Target, an antibiotic biosynthesis monooxygenase from an unclassified Mycobacterium: MPVTVMLELRLKPDAVQAARELMHRTLQDTREFDGNLRTEVLVDDDDEAHWLIYELWDTVEHDEAYRAFRAGEGKVTELPPLLAAPPVKTRYTASDI

Starting binder, 78 residues: SSLTDEDLETLLGQLEEAAKKSKKNKKKMMRLVKKVKRLLKRLKRTKSKKTREKIKKEIDKYMNELMMIVMEFQGGFI

A model of the two together, with the target as the first chain:
């Protein structure tokens, strides 16, 4: 069953362009990762430093394999210095509502 | 850092909350929190622009290390 991951980023005001460049490279790899069905960056209309990254994964196991990769050899060490807050990750399952 | 003194205090508070939840790295993270708290106190009492910049750079160093550990503890992101 597919799962949706929403990852909230709050960037330092002076880090937005660096974050755009970093995420452009990083998310290309994410979109090619086994089981990624879709990945989008949503930018808050009122705050260019506030992003939601929407990810759709084929299964929970695919999401978990990707997270394990990012916790280990795929770690994005350039990201922490750009953040004004710790990221927030939430996983959802689509409802028939 | 482009963060205001208030923004830095807010960020440190968020990282401190995350640190308290860690069993493996709590001691290391709380030492870093203490270092940043001391530097923030010094920053608030400092008027010289050049000295404030030096203190902010030192705060950024420890804050980035804290953020890295918190993000690793949370099991990877992005």
């Amino acid at each position: 069953m597919p799962v949706t991951v929403m990852l909230e980023l709050r960037l330092k005001p002076d880090a937005v362009q660096a974050a755009r460049e970093l995420m452009h490279r990083t998310l290309q790899d994410t979109r090619e990762f086994d089981g990624n069905l879709r990945t989008e960056v949503l930018v808050d209309d009122d705050d260019e430093a506030h992003w939601l990254i929407y990810e759709l994964w084929d299964t929970v196991e695919h999401d978990e394999a990707y997270r394990a990769f990012r916790a280990g050899e795929g770690k994005v060490t350039e990201l922490p210095p750009l953040l004004a807050a710790p990221p927030v990750k939430t996983r959802y399952t689509a409802s028939d509502i | 850092s482009s963060l205001t003194d208030e923004d830095l205090e807010t960020l440190l508070g968020q990282l401190e909350e995350a640190a308290k939840k860690s069993k493996k790295n709590k001691k290391k993270m709380m030492r870093l929190v203490k270092k940043v708290k001391r530097l923030l106190k010094r920053l608030k009492r400092t008027k010289s622009k050049k000295t404030r910049e030096k203190i902010k750079k030192e705060i950024d160093k420890y804050m980035n290390e804290l953020m890295m550990i918190v993000m690793e503890f949370q099991g990877g992101f992005i």

The site centres on a largely nonpolar stretch of the target, L79 to P87, flanked by K12, D14, K75 and K89. Beside it lies a hydrophobic patch formed by target L7, L9 and M23. The binder presents its first and third helices and both terminal loops.

Every structure and outcome here is computed, not measured. Each variant makes substitutions in the incumbent, the best binder so far, and is carried forward only if it does better.

## Variant 1

L11 in helix 1 rests on target A84 and A85. In helix 3, N64 touches target P81 and E72 forms a salt bridge with target K75. Good or bad for binding: L11→Y/N64→P/E72→K?

Result: Very bad, by prediction. Y11 and P64 add contacts, but K72 puts a positive charge beside target K75. Repulsion is a likely cost, as is proline, which cannot donate a helical backbone hydrogen bond.

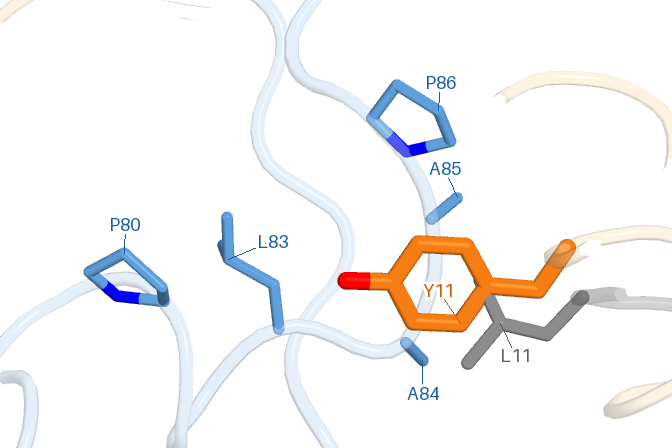
L11→Y near target L83 to P86, with the old side chain gray, the new one orange and target residues blue. Each close-up shows one of several predicted models, with close polar atoms joined by dashes; only those that persist from model to model count as bonds in the text.

## Variant 2

The C-terminal I78 lies against target L7, L9, M23, L27 and L79, while L11, N64 and E72 hold the contacts just described. Is binding diminished in L11→I/N64→L/E72→T/I78→L?

Result: Yes, predicted binding is greatly diminished. No reliable complex emerges, so contacts cannot explain why, though threonine cannot form the salt bridge.

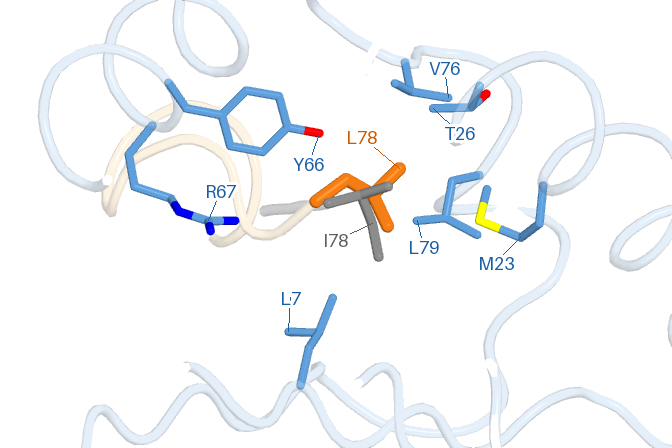
I78→L with target L7, M23, Y66 and L79.

## Variant 3

S2 hydrogen-bonds to target D14, and E72 pairs with target K75. Q74, in helix 3, has no lasting partner, and F77, in the tail, grazes target L7, R67 and R70. How does S2→G/E72→K/Q74→Y/F77→Q compare with the incumbent?

Result: It is predicted to bind far more weakly. Q77 gains a backbone hydrogen bond to target R67, but G2 loses the bond to target D14. K72 again faces a like charge, a plausible shared fault with variant 1.

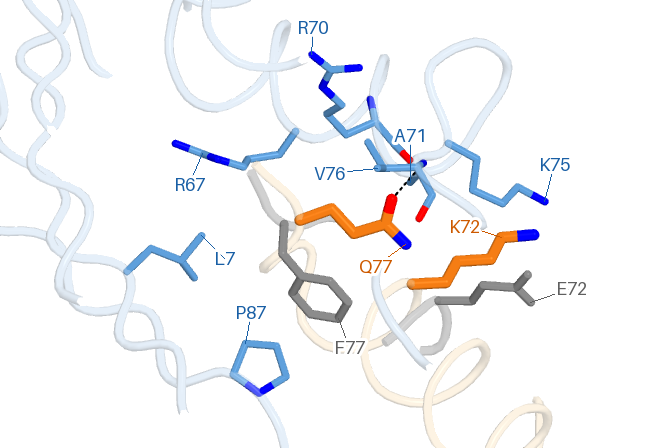
F77→Q and E72→K with target R67, R70 and K75.

## Variant 4

In helix 1, L11 and L15 cover target A84 to P86, while F77 makes only light contact. Good or bad for binding: L11→K/L15→H/F77→Y?

Result: Very bad in the model, which finds no dependable placement. Polar side chains may suit this alanine and proline surface poorly.

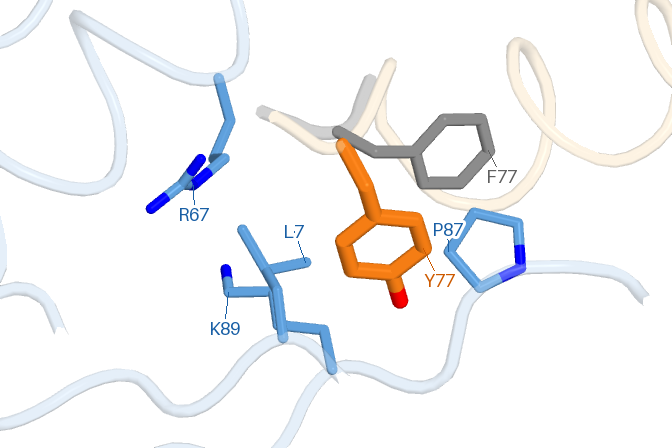
F77→Y with target L7, R67, P87 and K89.

## Variant 5

N64 touches target P81, M68 in helix 3 covers target T77 and P80, and I78 occupies the hydrophobic patch. Is binding diminished in N64→T/M68→E/I78→L?

Result: No; predicted binding is enhanced, and this becomes the incumbent. T64 and E68 keep the proline contacts. L78 lies against target M23, V76 and L79, and F77 settles onto target L7, P87 and K89. A better seated tail may help, but L78 also appears in variant 2, so it is no guarantee.

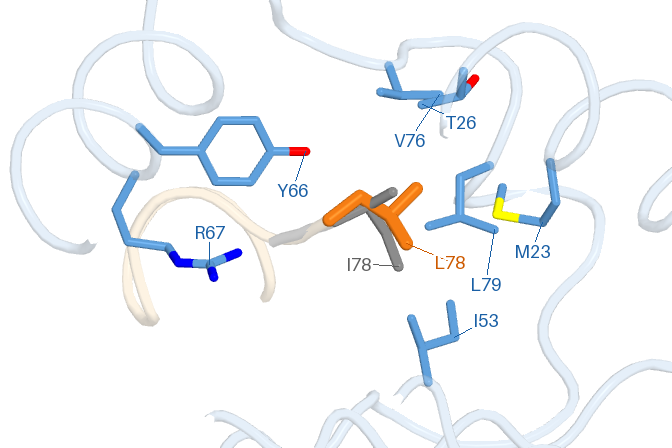
I78→L with target M23, Y66, V76 and L79.

## Variant 6

S1 skims target D14, and L11 rests on target A84 and A85. M71 in helix 3 spans target L79, P80, L83 and P87, and F77 lies on target L7, P87 and K89. How does S1→G/L11→H/M71→F/F77→D compare with the incumbent?

Result: Its computed binding is much weaker. H11 bonds to the backbone of target A84, but F71 shifts away from target L83 and P87, and D77 leaves target L7 and P87. Lost nonpolar coverage probably outweighs the new polar contacts.

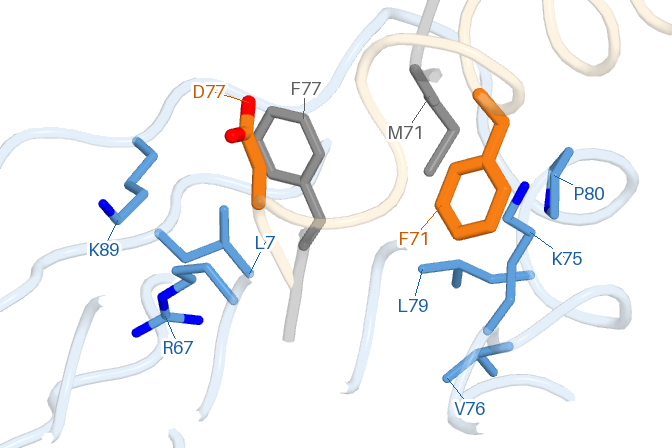
M71→F and F77→D with target L7, L79, P80 and K89.

## Variant 7

L3, in the N-terminal loop, leans on target K12. M67 in helix 3 bridges target P80, L83, A85 and P86, and Q74 brushes target P87. Good or bad for binding: L3→Q/M67→V/Q74→M?

Result: The prediction is very bad, with no credible docking to inspect. Valine may be too short to replace methionine here.

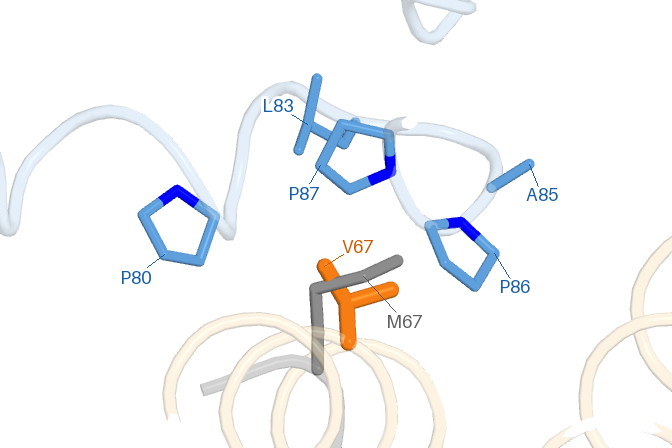
M67→V with target P80, L83, A85 and P86.

## Variant 8

L11, M67 and M71 cover the target's nonpolar stretch, and L78 meets target M23, V76 and L79. Is binding diminished in L11→V/M67→V/M71→V/L78→A?

Result: Yes, sharply, according to the model. V11 loses target A84, V67 loses target P80, V71 loses target L79 and L83, and A78 gives up its hydrophobic contacts. The smaller side chains apparently leave the interface underfilled.

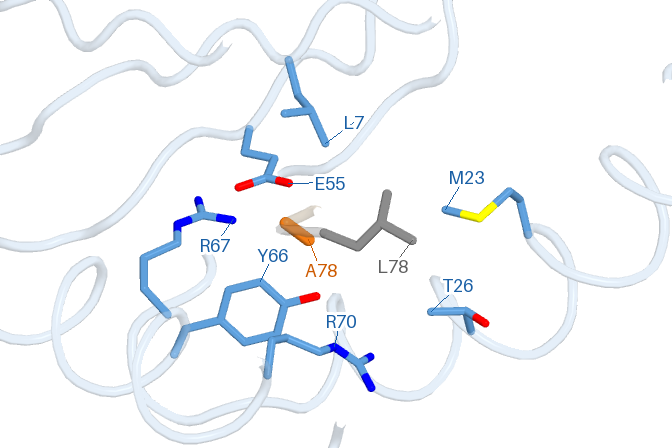
L78→A with target L7, M23, Y66 and R67.

## Variant 9

L3 touches target K12, Q14 in helix 1 touches target P86, M67 reaches from target P80 to P86, and Q74 brushes target P87. How does L3→Y/Q14→L/M67→I/Q74→H compare with the incumbent?

Result: Much weaker binding is expected. Y3 adds target A84, but L14 and H74 find no stable partner, and S2 releases target D14. Like valine, isoleucine at 67 misses target P80, suggesting that methionine's unbranched reach matters.

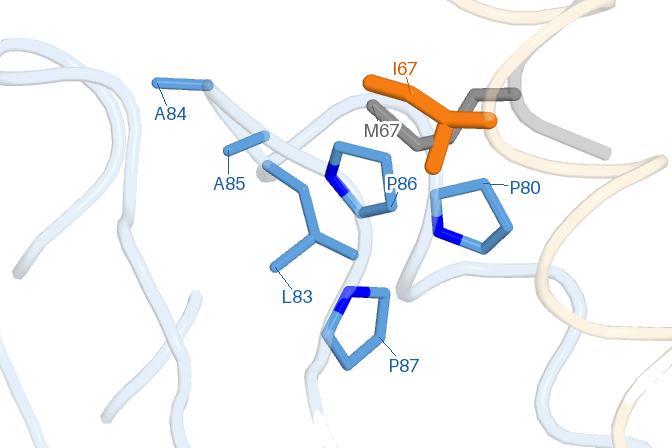
M67→I with target P80, L83, A85 and P86.

## Variant 10

L15 now only grazes target P86, M71 sits among target L79, P80, L83 and P87, and G76 in the tail passes close to target R67, R70, A71 and K89. Good or bad for binding: L15→F/M71→S/G76→R?

Result: Very bad, as modelled. F15 still just grazes target P86, S71 retains only a faint touch on target P87, and R76 finds no partner. Serine probably leaves a gap, and arginine may be unwelcome near the target's basic residues.

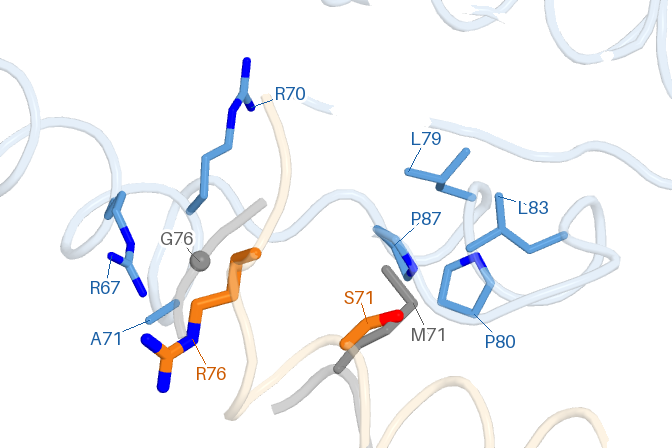
G76→R and M71→S with target R67, R70, L79 and P87.

## Variant 11

T64 meets target P81, Q74 brushes target P87, and F77 and L78 hold the tail against the hydrophobic patch. Is binding diminished in T64→K/Q74→M/F77→Y/L78→Q?

Result: Yes, the computed loss is large. K64 and M74 keep similar contacts, but Y77 and Q78 merely skim target K89 and R67, respectively. Added polarity seems to draw the tail off the patch.

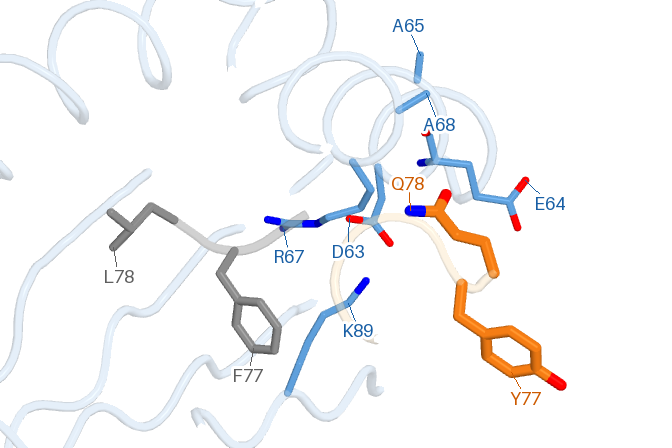
L78→Q and F77→Y with target R67 and K89, the old binder overlaid on the new pose.

## Variant 12

K26 in helix 2 makes no regular contact. T64 meets target P81, E72 pairs with target K75, and L78 lies on target M23, V76 and L79. How does K26→R/T64→N/E72→D/L78→G compare with the incumbent?

Result: It is predicted to bind more weakly. R26 stays free, N64 keeps target P81, and D72 keeps the salt bridge. G78 has no side chain to bury, but F77 moves onto target M23, T26 and I53, which may cushion the loss.

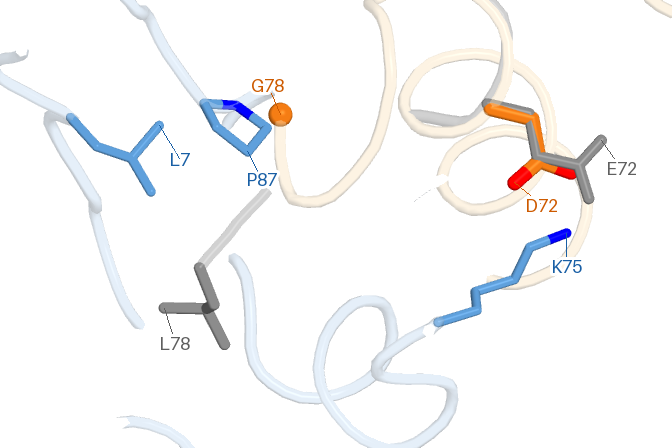
L78→G and E72→D with target L7, K75 and P87, the old binder overlaid on the new pose.

## Variant 13

L11 covers target A84 and A85, M67 spans target P80 to P86, and G76 lies near target R67, R70 and K89. Good or bad for binding: L11→M/M67→Y/G76→E?

Result: Very bad for predicted binding. Y67 bonds to the backbone of target A84 but loses target P80, M11 loses target A85, and S2 releases target D14. E76 makes only glancing contacts. Since arginine also fares badly there, the tail may need glycine's flexibility.

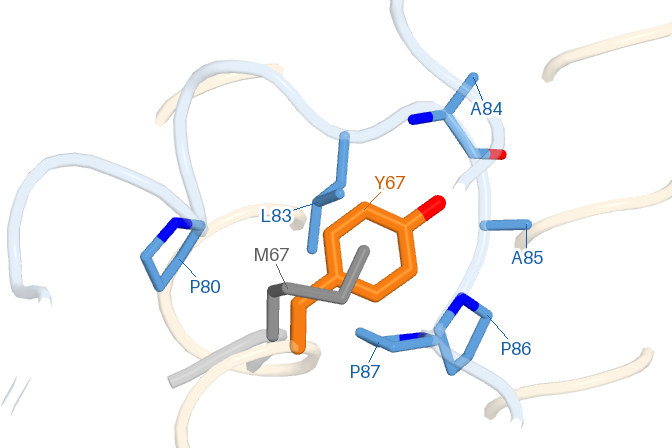
M67→Y with target P80, L83, A84 and P86.

## Variant 14

L3 leans on target K12, which D60 in helix 3 just reaches, and L15 grazes target P86. Is binding diminished in L3→E/L15→M/D60→N?

Result: Yes, modelled binding is diminished. M15 sits more firmly on target P86, but E3 forms no salt bridge with target K12, and N60 stays marginal. S2's hold on target D14 loosens, so a less secure N-terminus may contribute.

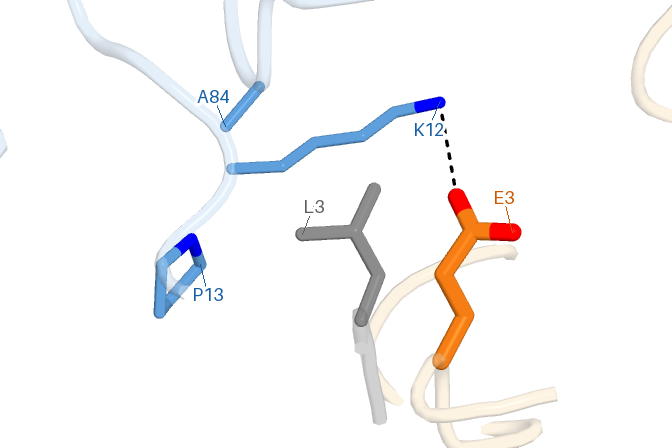
L3→E with target K12, P13 and A84.

## Variant 15

L11 and Q14 cover target A84 to P86, E68 touches target P80, and M71 spans target L79, P80, L83 and P87. How does L11→M/Q14→E/E68→Q/M71→G compare with the incumbent?

Result: It binds far more weakly in the prediction. E14 and Q68 keep their contacts, M11 again misses target A85, and G71 loses its hold entirely. Glycine likely opens a cavity and destabilizes the helix.

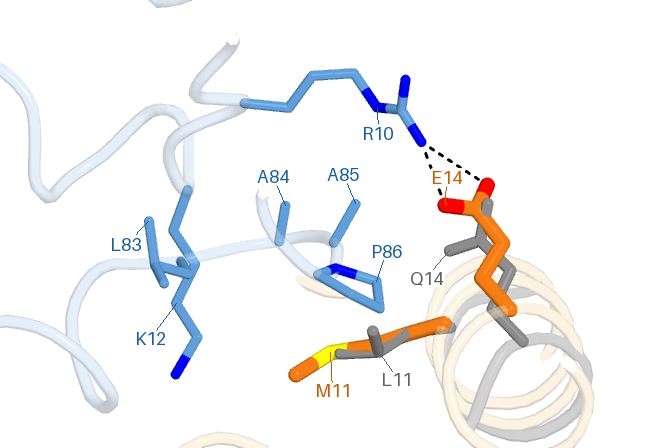
L11→M and Q14→E with target K12, A84, A85 and P86.

## Variant 16

L15 grazes target P86, and E72 pairs with target K75. Neither A18 in helix 1 nor F73 in helix 3 has a lasting partner. Good or bad for binding: L15→F/A18→L/E72→D/F73→N?

Result: Good, by prediction, and this becomes the incumbent. F15 and L18 join L11 on target P86, D72 keeps the salt bridge, and N73 stays free. Q74 gains hydrogen bonds with target K89. Enclosing the proline ring probably helps, although F15 and D72 also occur in weaker variants, and no substitution is tested alone.

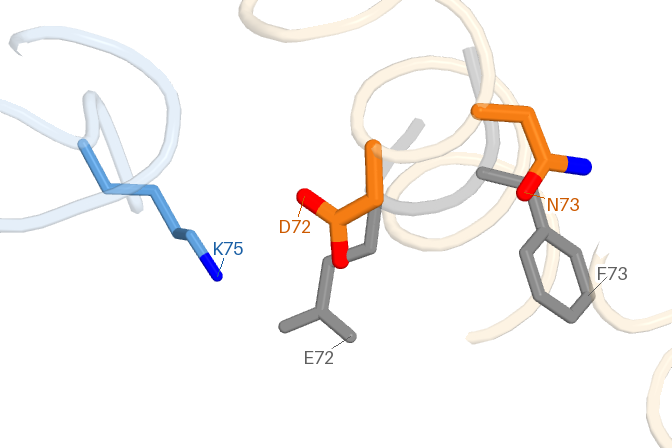
E72→D and F73→N with target K75.

## What this target wants

Variant 16 is the best overall. It carries L15→F/A18→L/N64→T/M68→E/E72→D/F73→N/I78→L and has a confidently modelled interface, with predicted binding far better than at the start.

Final binder: SSLTDEDLETLLGQFEELAKKSKKNKKKMMRLVKKVKRLLKRLKRTKSKKTREKIKKEIDKYMTELMEIVMDNQGGFL

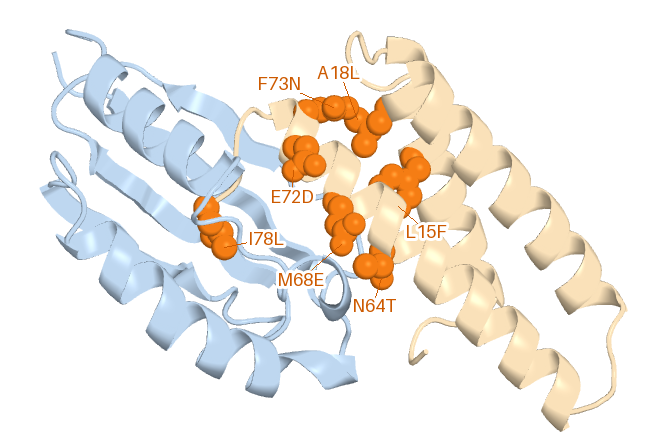
The final complex, with the target pale blue, the binder pale orange and side chains that differ from the start as orange spheres.

The predictions favor hydrophobic cover for target L79 to P87: L11, F15 and L18 from helix 1, and long, flexible methionines at binder positions 67 and 71. They also favor a tail with glycine at 76 and nonpolar F77 and L78 against the patch around target L7, L9 and M23.

At the rim, the favored binder has an acid at 72 facing target K75, S2 bonding to target D14, L3 against target K12, and Q74 bonding to the target backbone at P87 and K89. Polar residues are tolerated at binder positions 64 and 68.

With the caution that substitutions always come in groups, the predictions argue against lysine at 72, proline within helix 3, replacing L11 or either central methionine, and making the last two residues polar or tiny.